A site that mixes exposed aromatic and aliphatic side chains with charged and polar ones poses two chemical problems: a binder must cover the nonpolar surface and also satisfy the polar groups around it. Here the site is a mostly helical surface of a Sel1 repeat family protein.

Target sequence: MKFRSVSPSVTSSPSSVTESKRFSLRVAMWLLDSPRLGDNRNVKHFAGRLLKQPAREGVVAAQSRLGQLMCRECGNARDRRIGHDLLRQAARAGDRQAQRELGQIED

Starting minibinder, 86 residues: MERELRRVKRQLRRVKRQMYREFRRSGAVSPELLEEFRRLWMEFAMLLIMFLAAGGGPSAGEYESFAIDAMELYFRLRAESARARA

Co-folded model of the target and the binder:
């Protein structure tokens, strides 16, 4: 029961309401956090596609995770640049993971 | 495994069309149909993930695009349905 149906973490924060509206975002995060599936190249590609629209809509977690994927999995400078911009957007919104990733890249 | 992907894709497409028809007729999609879509989308996504993990195939991009497009329509119709009820 990984879905939000009878989640024990009930309505204590605004982000939980936003996450419940986007089960595809939850699937993408679950895939990328999976120790078995998250390292698979084809699976990462699909997860990235699931993240694109939420990232465009300003969902900070999606911007952070997609940015990390594009910087790490980049095949070209264009993807690396887009990923870097997404990480900047997420970091400005306070995302700690994006802040850490930018620190590593800019060092 | 690709046979199962195509079977579930047809079912999901059918539900997608039905959601759109209900929305056009009444401005809302029933909660039962929305839940049926969620269930079928999750089934399709899990089959697709297994297909991709096994190496995928020439149709992998098509299945991915279908899943993305169907999901986006679902959220659009769900949001519009909530607004119509308000």
């Amino acid at each position: 029961m990984k879905f939000r149906s009878v989640s024990p973490s009930v309505t204590s924060s605004p982000s939980s309401v936003t996450e419940s509206k986007r089960f595809s975002l939850r699937v993408a995060m679950w895939l990328l956090d999976s120790p078995r599936l998250g390292d698979n190249r084809n699976v990462k590609h699909f997860a990235g596609r699931l993240l694109k629209q939420p990232a465009r809509e300003g969902v900070v977690a999606a911007q952070s995770r997609l940015g990390q994927l594009m910087c790490r999995e980049c095949g070209n400078a264009r993807d690396r640049r887009i990923g870097h911009d997404l990480l900047r957007q997420a970091a400005r919104a306070g995302d700690r993971q994006a802040q850490r990733e930018l620190g590593q890249i800019e060092d | 495994m690709e046979r199962e992907l195509r079977r579930v894709k047809r079912q999901l497409r059918r539900v997608k069309r039905q959601m759109y028809r209900e929305f056009r007729r009444s401005g809302a999609v029933s909660p039962e149909l929305l839940e049926e879509f969620r269930r079928l989308w999750m089934e399709f996504a899990m089959l697709l993930i297994m297909f991709l993990a096994a190496g995928g195939g020439p149709s992998a991009g098509e299945y991915e695009s279908f899943a993305i497009d169907a999901m986006e329509l679902y959220f659009r119709l769900r949001a519009e349905s909530a607004r119509a009820r308000a």

Binder helices 2 and 3 initially cover target F23, V27, F46 and L50, with polar contacts to target N40, N42, H45 and R49. All structures and effects described here come from computational prediction, not measurement. Each round mutates the binder, starting from the best design so far, and is judged against that design.

## Round 1

A53Y+E64Y replaces an alanine whose backbone bonds to target N40 and a glutamate that engages target H45, F46 and R49. The variant ranks worse. Y53 adds packing on target R36 and L37, but Y64 lacks the salt bridge to R49 and the binder shifts, which may outweigh the addition.

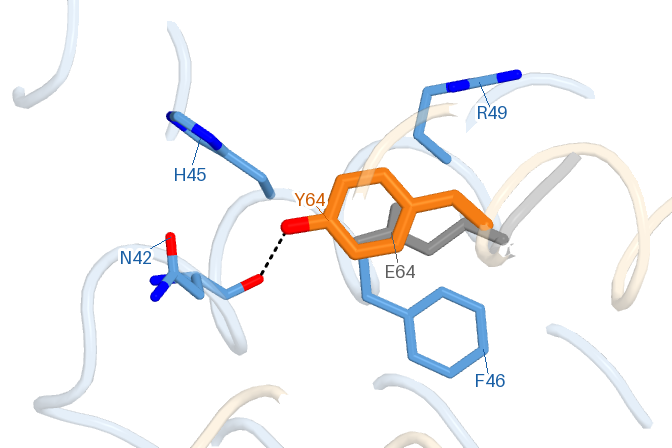
E64Y near target H45, F46 and R49, with the old binder overlaid on the new pose (old side chain gray, new orange, target residues blue). In every panel, a dashed line is a polar contact in that particular model; the text goes by what most predictions agree on, which may be fewer bonds.

## Round 2

S65 hydrogen-bonds to target R49, and R78 grazes target K21. With S65E+R78W, the modelled interface deteriorates. W78 rests on target E19 in a shifted pose, while E65 hardly reaches R49, suggesting that an opposite charge needs suitable geometry to help.

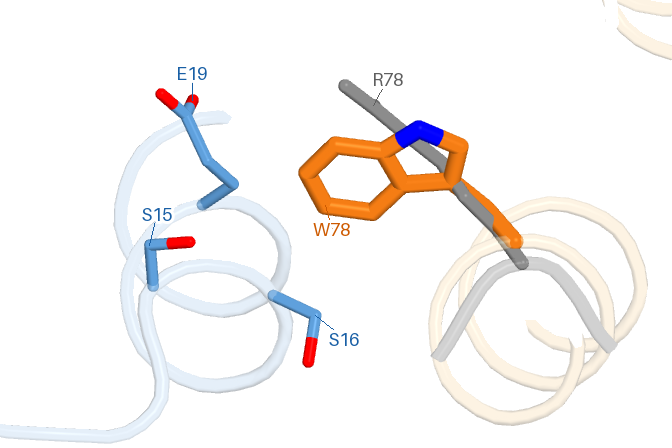
R78W near target S16 and E19, with the old binder overlaid on the new pose.

## Round 3

G61E+M71I changes a glycine at the edge of target R49 and a methionine lying against target S24 and L50. The pair ranks better and is carried forward. E61 forms a salt bridge with R49, and the branched I71 meets target F23 and S24. Either charge pairing or nonpolar packing could account for the gain.

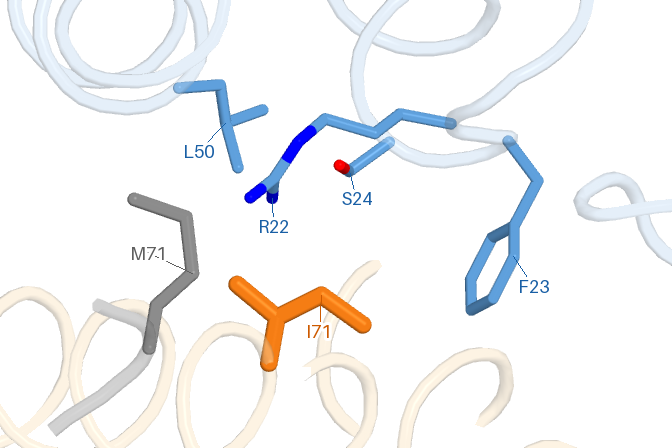
M71I among target F23, S24 and L50.

## Round 4

A53 now only brushes target L37, N40 and V43, while E72 pairs with target R22 and touches Q53. A53M+E72L brings a large predicted loss. M53 packs against all three neighbours, but the salt bridge disappears and the binder moves, so removing the charge may be the costly part.

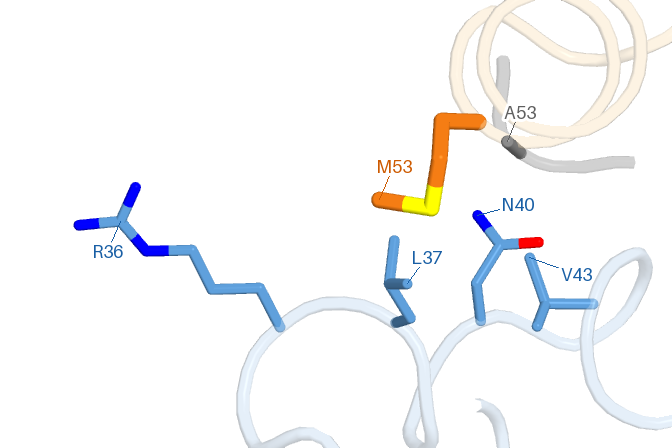
A53M beside target L37, N40 and V43.

## Round 5

R38E+E64Q reverses a charge lying against target F23 and neutralizes a salt-bridge partner of target R49. The design ranks far worse. No reliable pose emerges, so contacts cannot show which mutation is responsible.

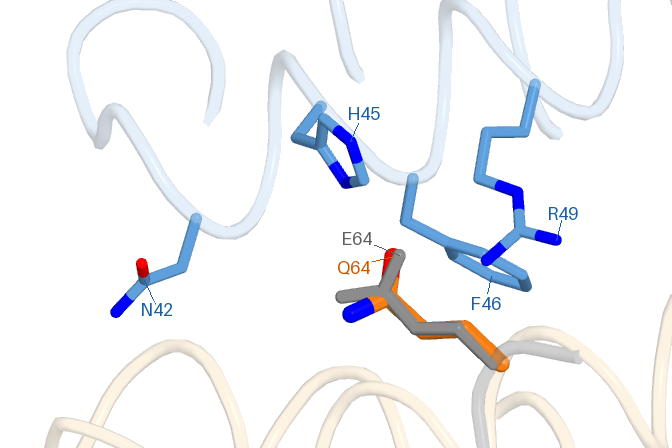
E64Q near target H45, F46 and R49, with the variant placed on the earlier pose.

## Round 6

In A67L+F75M, the original alanine touches target F46 and the phenylalanine covers target R22 and F23. The modelled interface deteriorates sharply. L67 still meets F46 and M75 reaches target S20 and F23, but the pose shifts, perhaps because position 67 has little spare room.

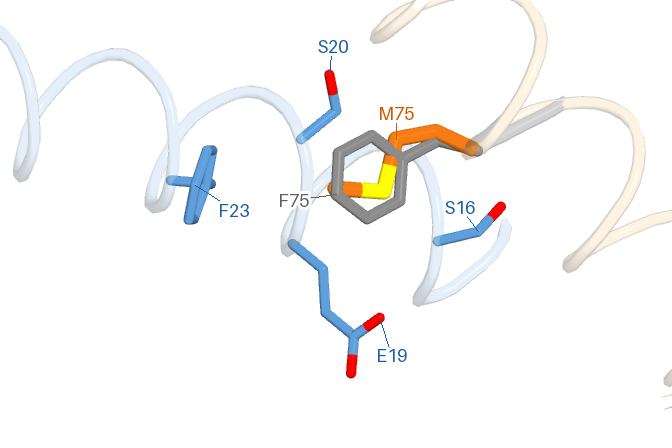
F75M near target S20 and F23, with the old binder overlaid on the new pose.

## Round 7

M42Y+Y74I alters two residues that contact target F23, with M42 also reaching target V27. This variant underperforms in silico. Y42 retains only F23 and I74 makes no lasting contact, which plausibly leaves the nonpolar patch less covered.

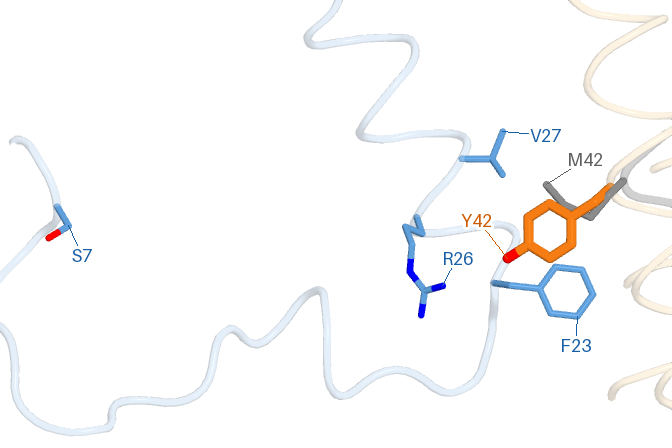
M42Y beside target F23 and V27.

## Round 8

L48F+L52Y+F75Y enlarges both leucines on target F46 and adds a hydroxyl to the ring on target R22 and F23. The result is a predicted loss. F48 stays on F46 and Y75 gains hydrogen bonds to target F23 and S24. However, Y52 gives up F46 and the backbone bond to target N42, a possible cost of its bulk.

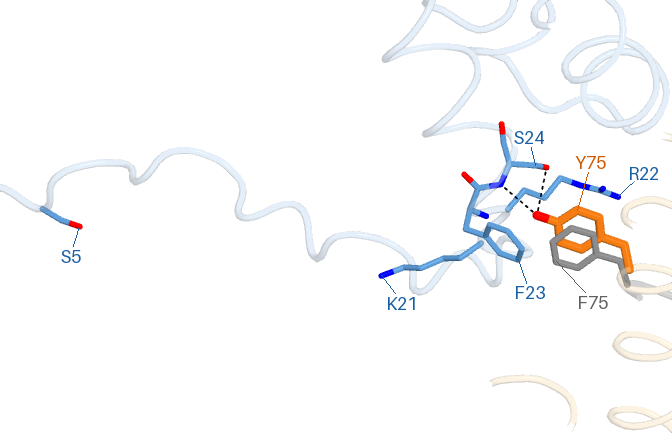
F75Y among target R22, F23 and S24.

## Round 9

M42I+E64S+R78A affects contacts with target F23 and V27 (M42), H45, F46 and R49 (E64) and, marginally, K21 (R78). It ranks worse. I42 keeps only F23, S64 only F46, and A78 has no stable partner. Serine is probably too short to replace the glutamate's polar contacts, though its effect is not isolated.

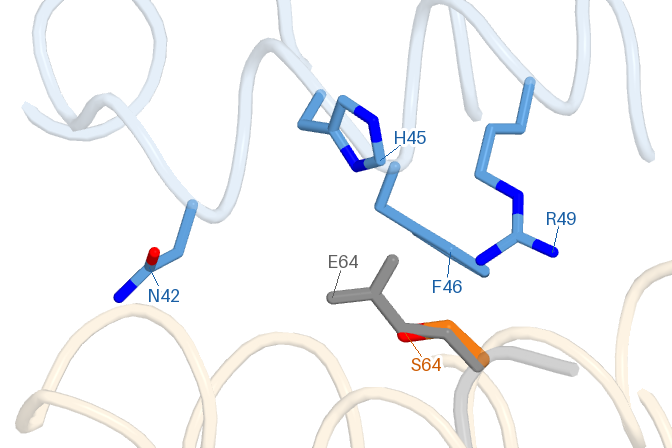
E64S near target H45, F46 and R49.

## Round 10

M42L+E64A+E72L swaps the methionine on target F23 and V27 and removes glutamates paired with target R49 and R22. The variant underperforms heavily in silico. It cannot be placed with confidence, possibly because both salt bridges go at once.

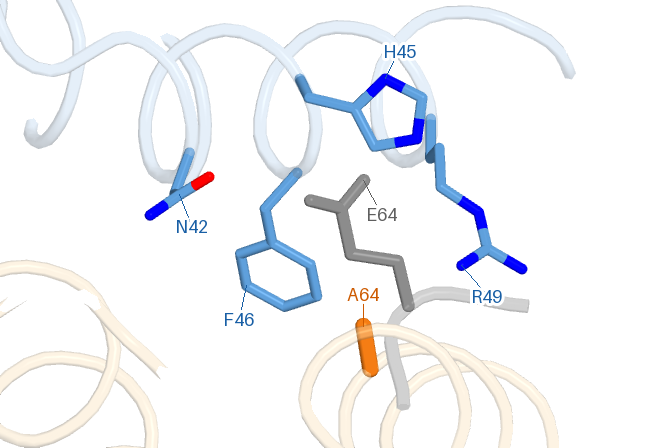
E64A near target H45, F46 and R49.

## Round 11

W41 spans target F23, S24 and L50, next to M42 on target F23 and V27. W41F+M42I ranks far worse. The binding mode becomes uncertain; smaller or differently branched side chains may fit this patch poorly.

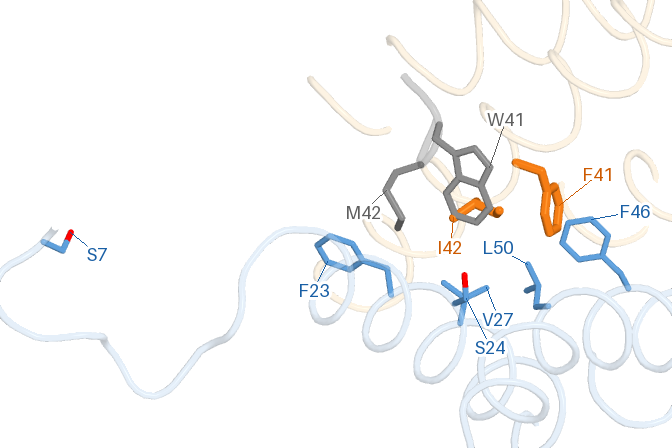
W41F and M42I near target F23, V27 and L50.

## Round 12

A67V+E72R adds bulk against target F46 and reverses the charge paired with target R22. A large predicted loss follows, with no dependable pose. Crowding and charge repulsion are both plausible, consistent with rounds 6 and 4.

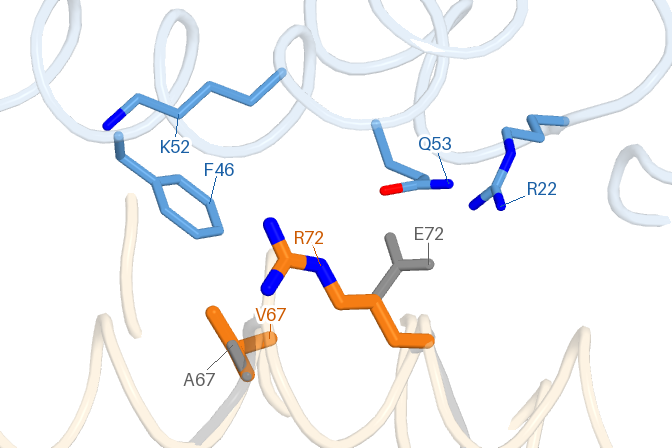
A67V and E72R near target F46 and R22, with the variant placed on the earlier pose.

## Round 13

M42L+E64Q replaces the methionine on target F23 and V27 and the glutamate on target H45, F46 and R49. The modelled interface improves, and both mutations are kept. L42 has no persistent contact, and Q64 lies against F46 and R49.

The binder also shifts. R38 leaves target F23 and W41 leaves target S24 and L50, while A53 and G55 make backbone bonds to target N40 and N42, and E61 bonds to H45. Similar shifts accompany earlier losses, so movement alone does not explain the gain. Each mutation has also appeared in a much poorer variant, suggesting that the accompanying changes matter.

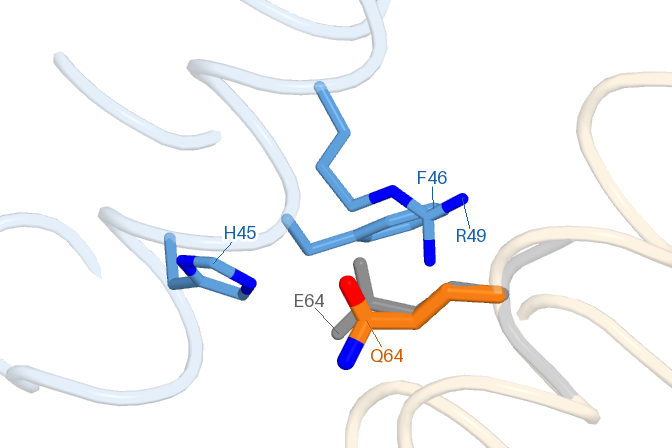
E64Q near target H45, F46 and R49, with the old binder overlaid on the new pose.

## Round 14

I49W+Q64Y puts aromatic rings where I49 meets target L31 and L37 and Q64 meets target F46 and R49. The design ranks far worse. No convincing pose is found, perhaps because the rings are too large for these positions.

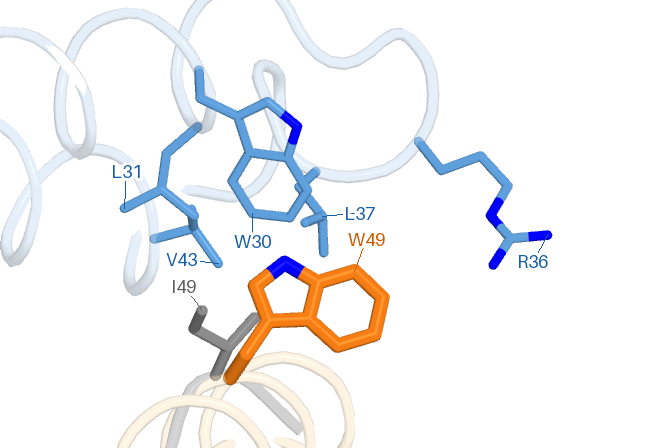
I49W near target W30, L31 and L37, with the variant placed on the earlier pose.

## Round 15

Q64 sits on target F46 and R49, F75 now covers target E19, S20 and F23, and R78 forms a salt bridge with E19. Q64Y+F75H+R78N underperforms in silico. Y64 trades R49 for target H45, H75 bonds to target S24, and N78 loses contact. The pose shifts and the backbone bonds to target N40 and N42 break, which may contribute.

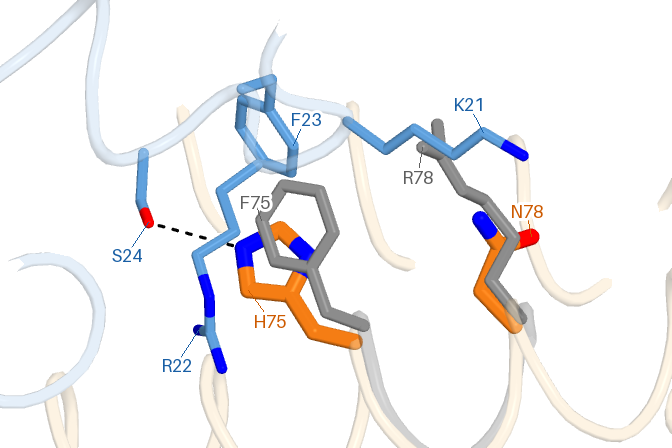
F75H and R78N near target R22, F23 and S24, with the old binder overlaid on the new pose.

## Round 16

G56A+I68Y changes a loop glycine skimming target N42 and an isoleucine against target F46 and R49. The modelled interface deteriorates severely. With no trustworthy pose, a stiffer loop and an oversized ring remain conjectures.

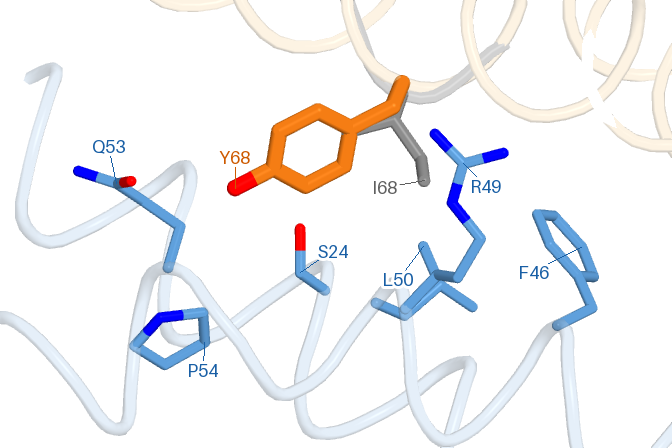
I68Y near target F46, R49 and L50, with the variant placed on the earlier pose.

## Round 17

Before W41E+A45L+E72D, W41 touches only target F23, A45 has no stable contact, and E72 scarcely reaches target S20. The variant outperforms the best design so far in silico and replaces it. L45 bridges target F23, V27 and F46, D72 hydrogen-bonds to S20, and R38 returns to F23, while E41 makes no lasting contact. Leucine probably fills a nonpolar gap and makes the tryptophan dispensable, but the three mutations are not tested separately.

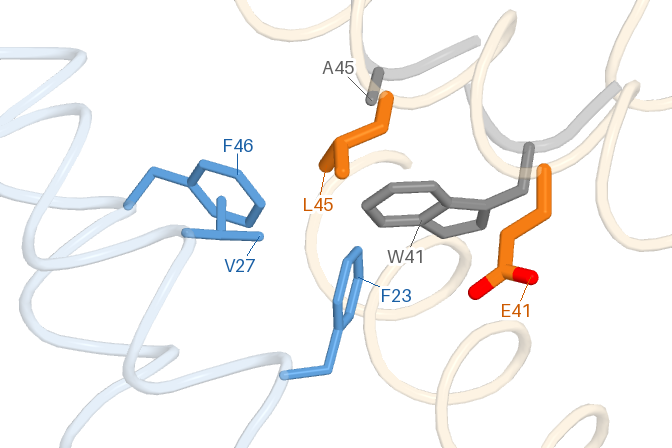
A45L and W41E near target F23, V27 and F46.

## Round 18

A53E+G55S alters the residues whose backbones bond to target N40 and N42. The ranking is essentially unchanged, and neither mutation is kept. Both bonds persist, as expected of main-chain contacts. E53 adds a salt bridge to target R36 and packing on L37, while F75 loses target S16.

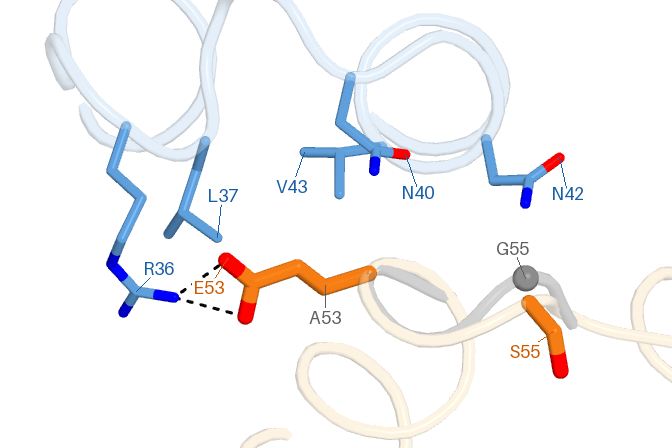
A53E and G55S near target R36, N40 and N42, with the old binder overlaid on the new pose.

## Final design

The best design overall comes from round 17. It carries W41E+M42L+A45L+G61E+E64Q+M71I+E72D, ranks far better than the start and has a confidently predicted interface.

Final sequence: MERELRRVKRQLRRVKRQMYREFRRSGAVSPELLEEFRRLELEFLMLLIMFLAAGGGPSAEEYQSFAIDAIDLYFRLRAESARARA

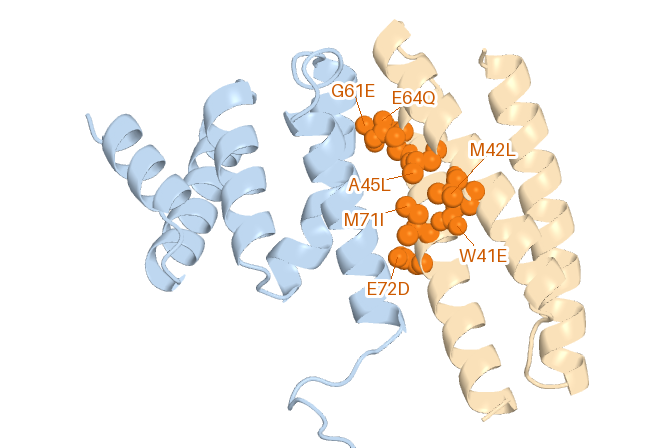
The final complex, with the target pale blue, the binder pale orange and side chains that differ from the start as orange spheres.

The predictions favor an aliphatic core on the binder: L45, L48, L52, I68 and I71 around target F23, V27 and F46, with I49 on target L31 and L37. Binder F75 extends this cover toward target S16 and S20. At the rim, they favor polar side chains with suitable reach: E61, Q64 and S65 around target R49, D72 at target S20, and R78 opposite target E19. Backbone bonds from binder positions 52, 53 and 55 hold target N40 and N42.

The predictions disfavor variants with new aromatic rings at binder positions 48, 49, 52, 64 or 68, extra bulk at 67, no acid at 72, or a reversed charge at 38. Because every mutation is tested in combination, these are tendencies rather than rules for single residues.